Side-chain choices in a minibinder for a Corallococcus protease

The target is a protease from Corallococcus, possibly just one domain of it: MFVLLALGLGSAGCSAPNHQPIIHAGPRPLGSPSTPGGLKFEEGTVIQLQLEVTDEDNDEIFYRWSQQPPNPAGVFSDPHTATPTWTVPAPPDDPNQSILLYVEVEDHNGGVLVGQSPSLYILPKQQ

The starting binder has 87 residues: QSLYEKGIDLDELYDKWNAFMYRFQAEGKVPESQFDPEMLEVLAKMGLSVEEFKKFLEELSKLKTAMERTFAFQKKFEELIKKLEEQ

Computed backbone of the complex, before any changes:
Amino acid sequence: MFVLLALGLGSAGCSAPNHQPIIHAGPRPLGSPSTPGGLKFEEGTVIQLQLEVTDEDNDEIFYRWSQQPPNPAGVFSDPHTATPTWTVPAPPDDPNQSILLYVEVEDHNGGVLVGQSPSLYILPKQQ
Amino acid sequence: QSLYEKGIDLDELYDKWNAFMYRFQAEGKVPESQFDPEMLEVLAKMGLSVEEFKKFLEELSKLKTAMERTFAFQKKFEELIKKLEEQ
Repeated sequence: MFVLLALGLGSAGCSAPNHQPIIHAGPRPLGSPSTPGGLKFEEGTVIQLQLEVTDEDNDEIFYRWSQQPPNPAGVFSDPHTATPTWTVPAPPDDPNQSILLYVEVEDHNGGVLVGQSPSLYILPKQQ
Repeated sequence: QSLYEKGIDLDELYDKWNAFMYRFQAEGKVPESQFDPEMLEVLAKMGLSVEEFKKFLEELSKLKTAMERTFAFQKKFEELIKKLEEQ
């Protein structure tokens, strides 16, 4: 579902000035330097995700990870933490189909940011 | 030649490119003033002029959703990096 709920989330409605969460780095796979052609991972690889966030008001920060397209589905260890793992699914039928990981970062004061990973491509598991 | 051999750290560029995207996401419009020096350095490294970048942001402002704009930001980054590698 390309029209993610994050598109409809309002950052309006707070009566006081708020400070949006700040994303300093990521979302992206930790320890896998980016390349011009995107990032490629073998099916079944467990990717540690990197995301560095602060909130100037020290508000509790909430996370919601998702992928697009939703299939083939990988597995997040916990889509509601800052740095879950994501287990790479079997490759899609179209070898040029990328997967993008999204994270919504919310501070309960109406501040919502949406981060997007580099394009991820899935390599078949080596026999 | 690899971008790494040219002194280009793609993860650093990605994070800085996205930092601007996050500010653009929050403001929802093209900045009326000059870009900060860090962003100017990123644009120079990627071979994109300030004028070209402003035109890109104007096109993004016509998109109706933050998700569409965020996706377009990512695709632009990849396009520029691919051109840089080819050169």

Every structure and every effect on binding described here is predicted by computation rather than measured.

Problem. Binder T65, in a loop, has no steady contact with the target, while F71, in helix 4, rests against target L100. What does T65Y+F71H do?

Solution. It ranks worse, so the starting sequence remains the working design. Y65 finds no lasting partner, and H71 only grazes target L100, Y102 and Q116. Weaker hydrophobic packing may be the cost, though the two mutations are not separated.

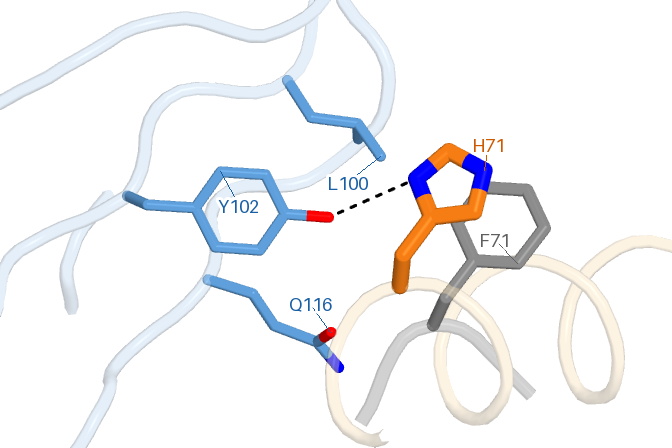
F71H near target L100, Y102 and Q116, with the old side chain gray, the new one orange and target residues blue. Throughout, dashed lines are the polar contacts of just the one model drawn; the text goes by what most predictions agree on, which may be fewer bonds.

Problem. What if that phenylalanine beside target L100 becomes glutamine, F71Q?

Solution. This is a predicted gain, and F71Q enters the working design. Q71 lies against target Y102 and hydrogen-bonds to it, plausibly because an amide suits the tyrosine hydroxyl. The binder also shifts: its A66 and M67 reach target V114, its Y14 leaves target Q116 and P118 for S34, and its L10 loses S34.

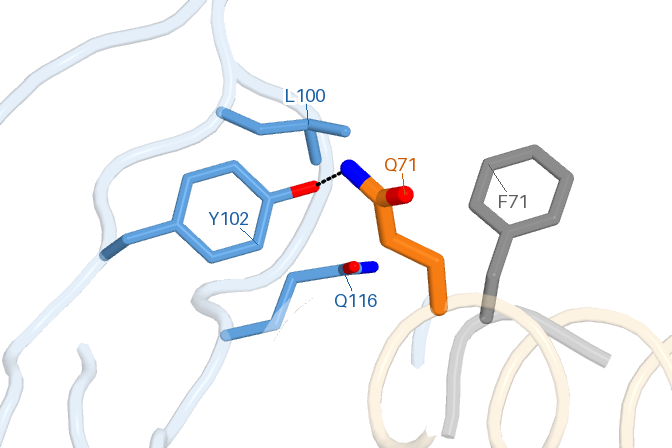
F71Q with target L100, Y102 and Q116.

Problem. Binder Q71 now bonds to target Y102, and E27, in helix 1, has no steady partner. How does E27K+Q71R fare?

Solution. The pair is inferior by the score and is dropped. R71 keeps both the bond and the packing with target Y102, and K27 brushes target S15. These contacts do not explain the loss.

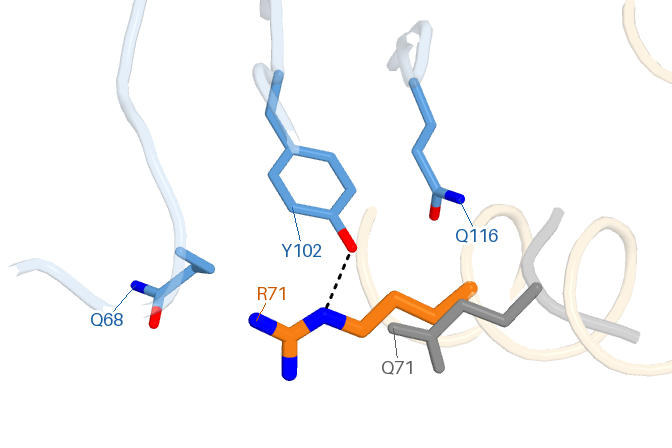
Q71R beside target Y102 and Q116.

Problem. Binder A26, in helix 1, sits against target Q20. Does adding a hydroxyl, A26S, matter?

Solution. The ranking hardly moves, and alanine stays. S26 lightly touches target Q20, P21, I22 and L113, and is probably small enough to fit much as alanine does.

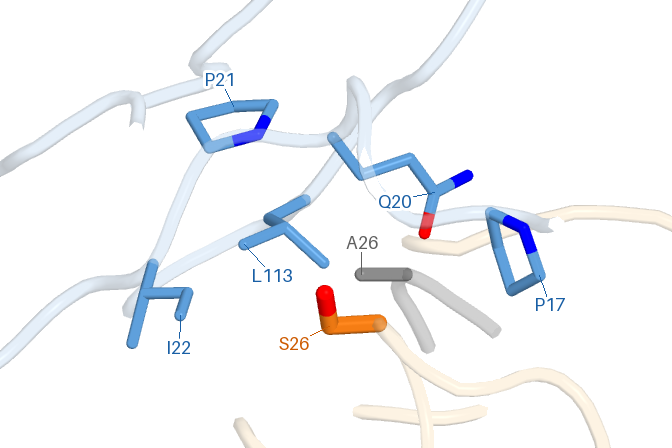
A26S among target Q20, P21, I22 and L113.

Problem. Binder Y14, in helix 1, lies along the target loop of S34, T35 and P36. What comes of a larger ring, Y14W?

Solution. A large predicted loss follows, and tyrosine stays. The binder can no longer be placed reliably, so there are no new contacts to interpret. The bulkier indole may be hard to accommodate.

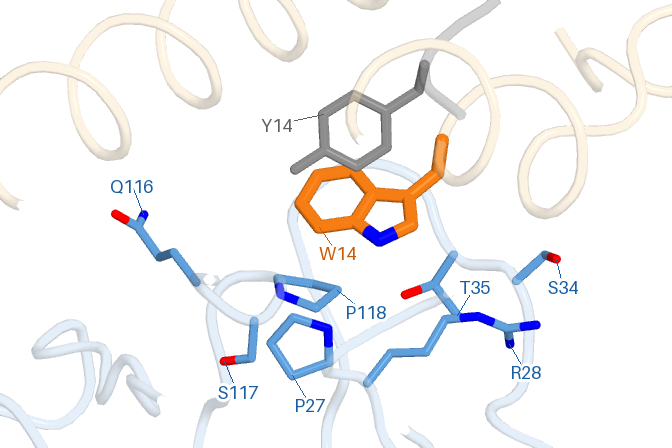
Y14W near target S34, T35 and P118.

Problem. Binder Y14 covers that same loop, and Q71 bonds to target Y102. What happens when both become charged, Y14K+Q71E?

Solution. The variant ranks far worse and is set aside. Its position on the target is uncertain. Losing the ring against the loop could matter, but neither mutation can be blamed separately.

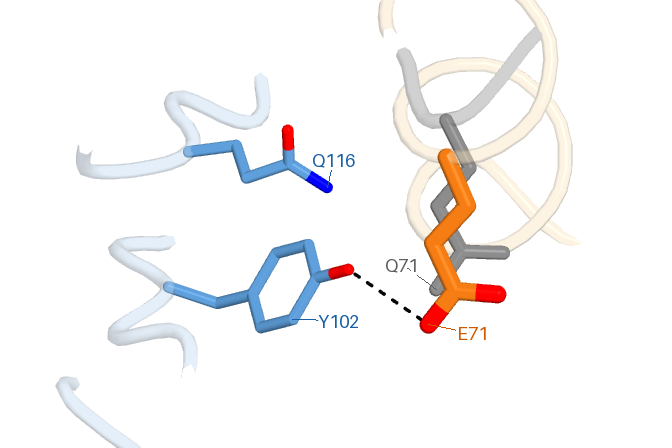
Q71E with target Y102 and Q116.

Problem. Binder L10, in helix 1, leans on target T35. What does shortening it, L10V, change?

Solution. The mutation is predicted to be harmless but no improvement, so leucine remains. V10 scarcely reaches target T35, which suggests that this contact contributes little.

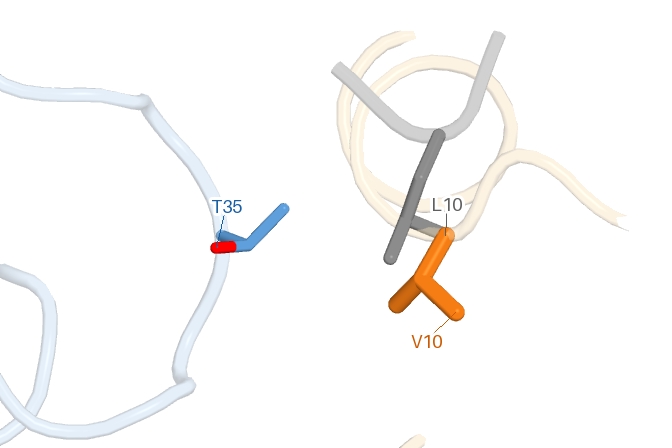
L10V next to target T35.

Problem. Binder Y22, in helix 1, presses on target strand residues I23 and G115 and hydrogen-bonds to the backbone of target G26. How does Y22M compare?

Solution. It is predicted to be very damaging and is not kept. Of those partners, M22 holds only I23. Binder M67 gains contact with target E104 and binder Q74 bonds to target Q116, but binder T70 and Q71 lose their bonds to target V114 and Y102. A flexible chain probably cannot replace a broad ring tipped with a hydroxyl.

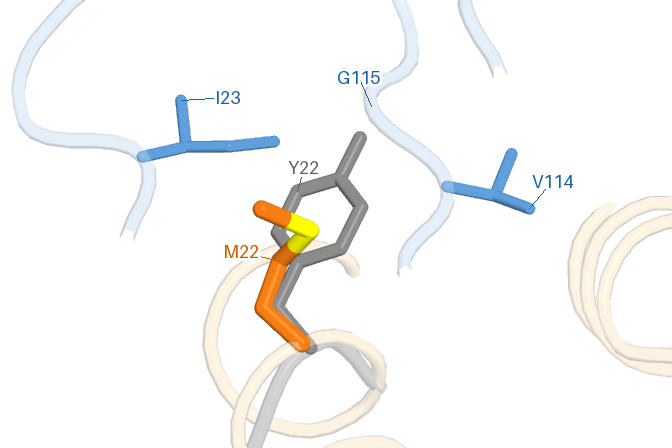
Y22M near target I23, V114 and G115, with the old binder laid onto the new pose.

Problem. Binder Q25, in helix 1, contacts target L113, and binder Q74, in helix 4, contacts target Q116. Where does Q25L+Q74H rank?

Solution. It ranks better, and both mutations join the working design. Each new residue keeps the old partner, while binder Y22 gains a hydrogen bond to the backbone of target Q116. Leucine plausibly suits the nonpolar L113, although this step alone cannot divide the credit.

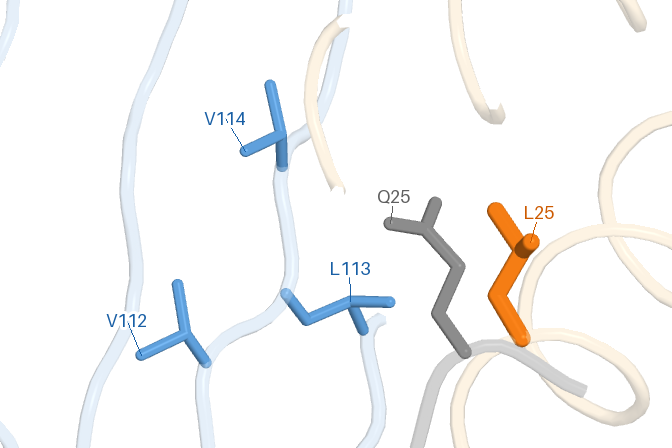
Q25L beside target V112, L113 and V114.

Problem. Binder D15, in helix 1, forms a salt bridge with target R28 and a hydrogen bond with target S34. What follows from D15L?

Solution. The mutation is predicted to be advantageous and is carried forward. L15 gives up both polar interactions and rests on target S34. Binder T70 gains target G115, while binder Y22 loses target L113. Surface salt bridges compete with water and often yield little, which may be why packing serves better here.

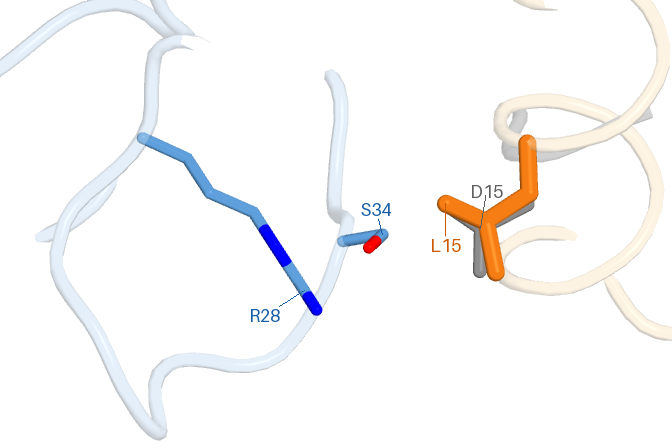
D15L with target R28 and S34.

Problem. Binder D11, in helix 1, touches target S34, and binder F77, in helix 4, lies on target P36. What about D11S+F77W?

Solution. The result is a predicted loss, and neither is adopted. S11 and W77 keep the same partners, so the contacts reveal neither the cause nor the mutation responsible.

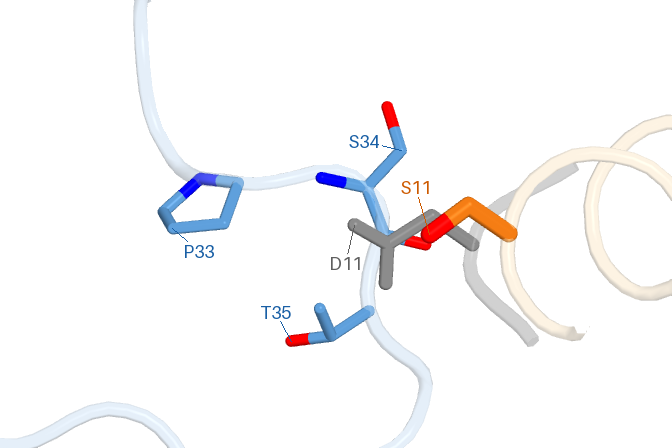
D11S near target P33, S34 and T35.

Problem. In the working design, binder L25 now only skims target Q20 and L113. What happens on restoring glutamine, L25Q?

Solution. The reversal is far inferior by the score, so leucine stays. Q25 grazes target L113 and V114, binder Y22 moves its backbone partner from target Q116 to G26, and binder T70 loses target G115. This isolates the value of L25, which may act indirectly by influencing how its neighbours settle.

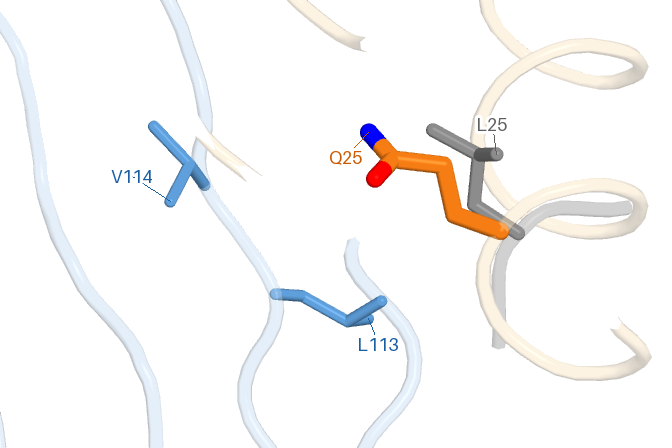
L25Q beside target L113 and V114.

Problem. Binder Y14 still lies along target S34, T35 and P36. How does Y14W fare now that L15, L25 and H74 are present?

Solution. It ranks worse, and tyrosine is retained. This time W14 covers the loop and hydrogen-bonds to the backbone of target S34. Binder Y22 regains target L113, but binder T70 loses target G115. The larger ring may fit locally at a cost to the seating elsewhere.

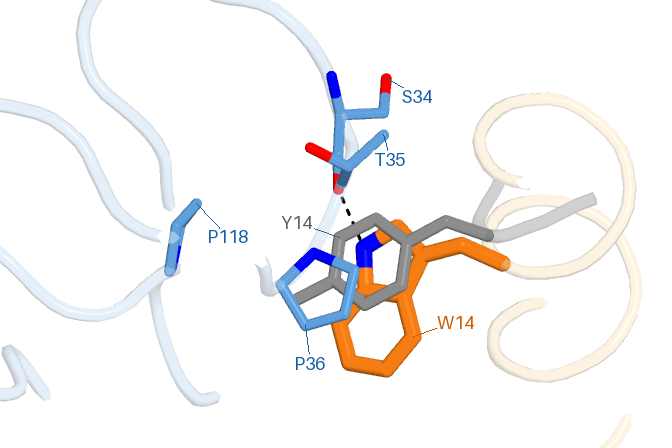
Y14W with target S34, T35, P36 and P118.

Problem. Binder A26 now makes only glancing contact with target Q20, P21, I22 and L113. What does A26S do in this setting?

Solution. It is predicted to be neutral, and the working design keeps alanine. S26 touches target I22 and hydrogen-bonds to the backbones of target Q20 and P21. Those bonds may merely repay the cost of taking the hydroxyl out of water.

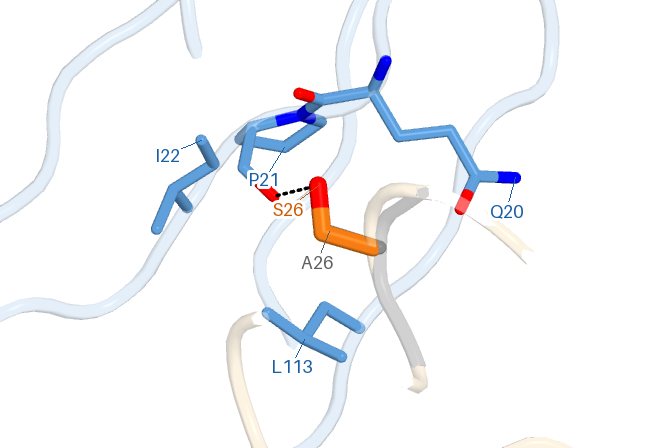
A26S near target Q20, P21, I22 and L113.

Problem. Binder Y14 rests on the target loop from S34 to P36, and binder R23, in helix 1, just brushes target I22. What is the effect of Y14W+R23I?

Solution. The pair is predicted to be very harmful and is discarded. W14 again covers the loop and bonds to its backbone, while binder I23 has no steady partner. Binder Y22 loses its bond to target Q116, and binder T70 loses target G115. Since Y14W alone costs less in this background, R23I probably adds to the damage.

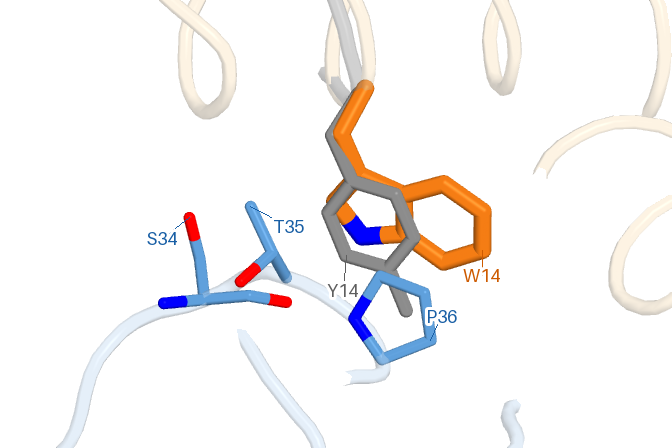
Y14W near target S34, T35 and P36, with the old binder laid onto the new pose.

Problem. Binder A66, in helix 4, sits against target V112 and V114. How does A66R rank?

Solution. It ranks far worse, leaving alanine in place. R66 touches both valines and bonds to the backbone of target V112, yet binder L15 and T70 lose target S34 and G115, respectively. A long, charged side chain on this nonpolar patch probably disturbs the wider fit.

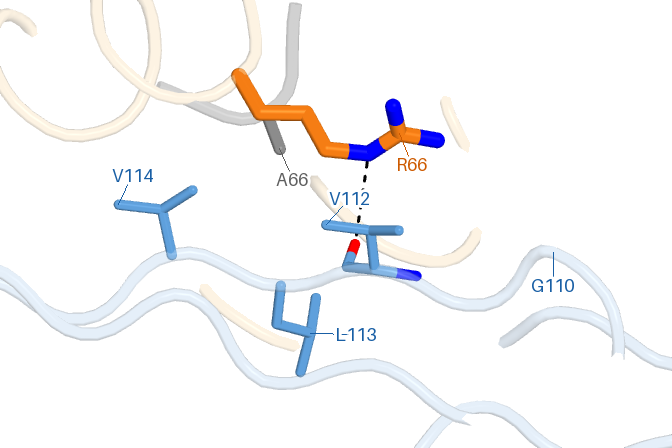
A66R with target G110, V112, L113 and V114.

Problem. Return to binder A26, lightly touching target Q20, P21, I22 and L113. What does a larger hydrophobic residue, A26I, bring?

Solution. It brings a large predicted loss and is not adopted. No reliable binding arrangement emerges. Since serine is tolerated here, the likely trouble is the bulk of the branched isoleucine.

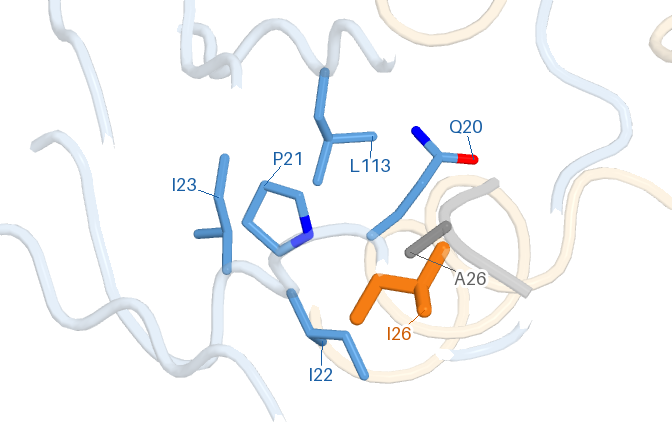
A26I among target Q20, P21, I22 and L113, with the variant laid onto the earlier design's pose.

Problem. Binder D11 touches target S34, while binder Y22 presses on target I23 and G115 and bonds to the backbone of target Q116. What comes of D11S+Y22S?

Solution. The variant is far inferior by the score, and the working design stands. S11 adds a bond to the backbone of target S34, but S22 scarcely reaches target I22 and I23. The binder shifts, its A66 losing target V112 and its T70 losing target G115. The missing ring is the likelier cause, given Y22M, though D11S may contribute.

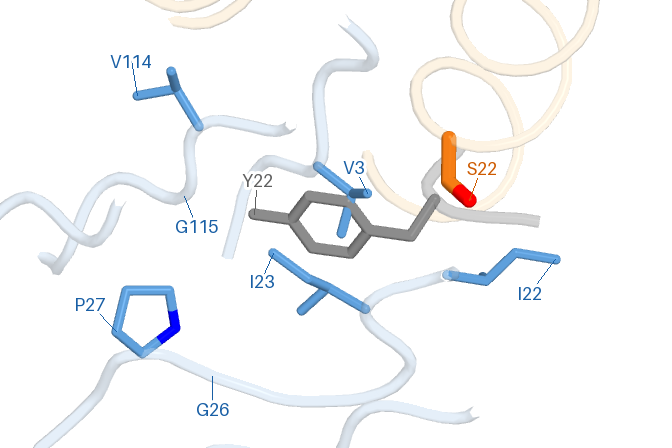
Y22S near target I22, I23, G26 and G115.

The best design overall carries D15L+Q25L+F71Q+Q74H, ranks far better than the start and has a confidently predicted interface: QSLYEKGIDLDELYLKWNAFMYRFLAEGKVPESQFDPEMLEVLAKMGLSVEEFKKFLEELSKLKTAMERTQAFHKKFEELIKKLEEQ

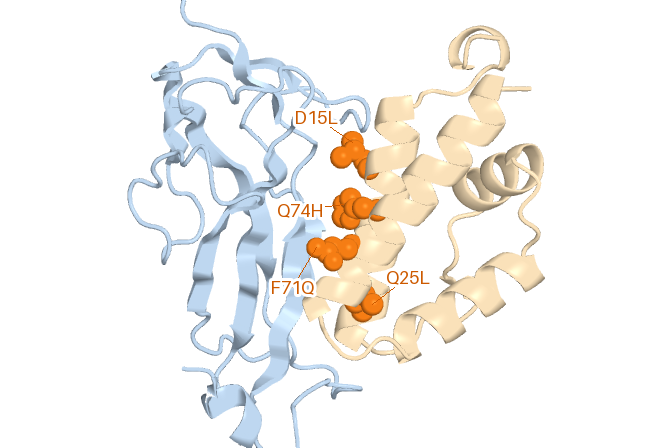
The final complex, with the target pale blue, the binder pale orange and side chains that differ from the start as orange spheres.

What, then, does this target want? Along its strands, the predictions favor tyrosine at binder position 22, covering target I23 and G115 and bonding to the backbone of Q116. They favor leucine at 25, a small alanine at 66 against target V112 and V114, and glutamine at 71 to bond with target Y102. Binder M67 lies on target Y102 and V114, and binder T70 bonds to the V114 backbone and touches G115, a contact that several losing variants give up. Binder H74 meets target Q116, although its own benefit is untested.

At the target loop from S34 to P36, the predictions favor tyrosine at binder position 14 and leucine at 15, with binder L10, D11 and F77 alongside. Valine is tolerated at 10, and serine at 26 near target Q20. The predictions argue against removing the ring at binder position 22, enlarging it at 14, restoring glutamine at 25, or placing bulky residues at 26 and 66. An extra hydrogen bond is no assurance of a predicted gain, especially when packing is lost elsewhere.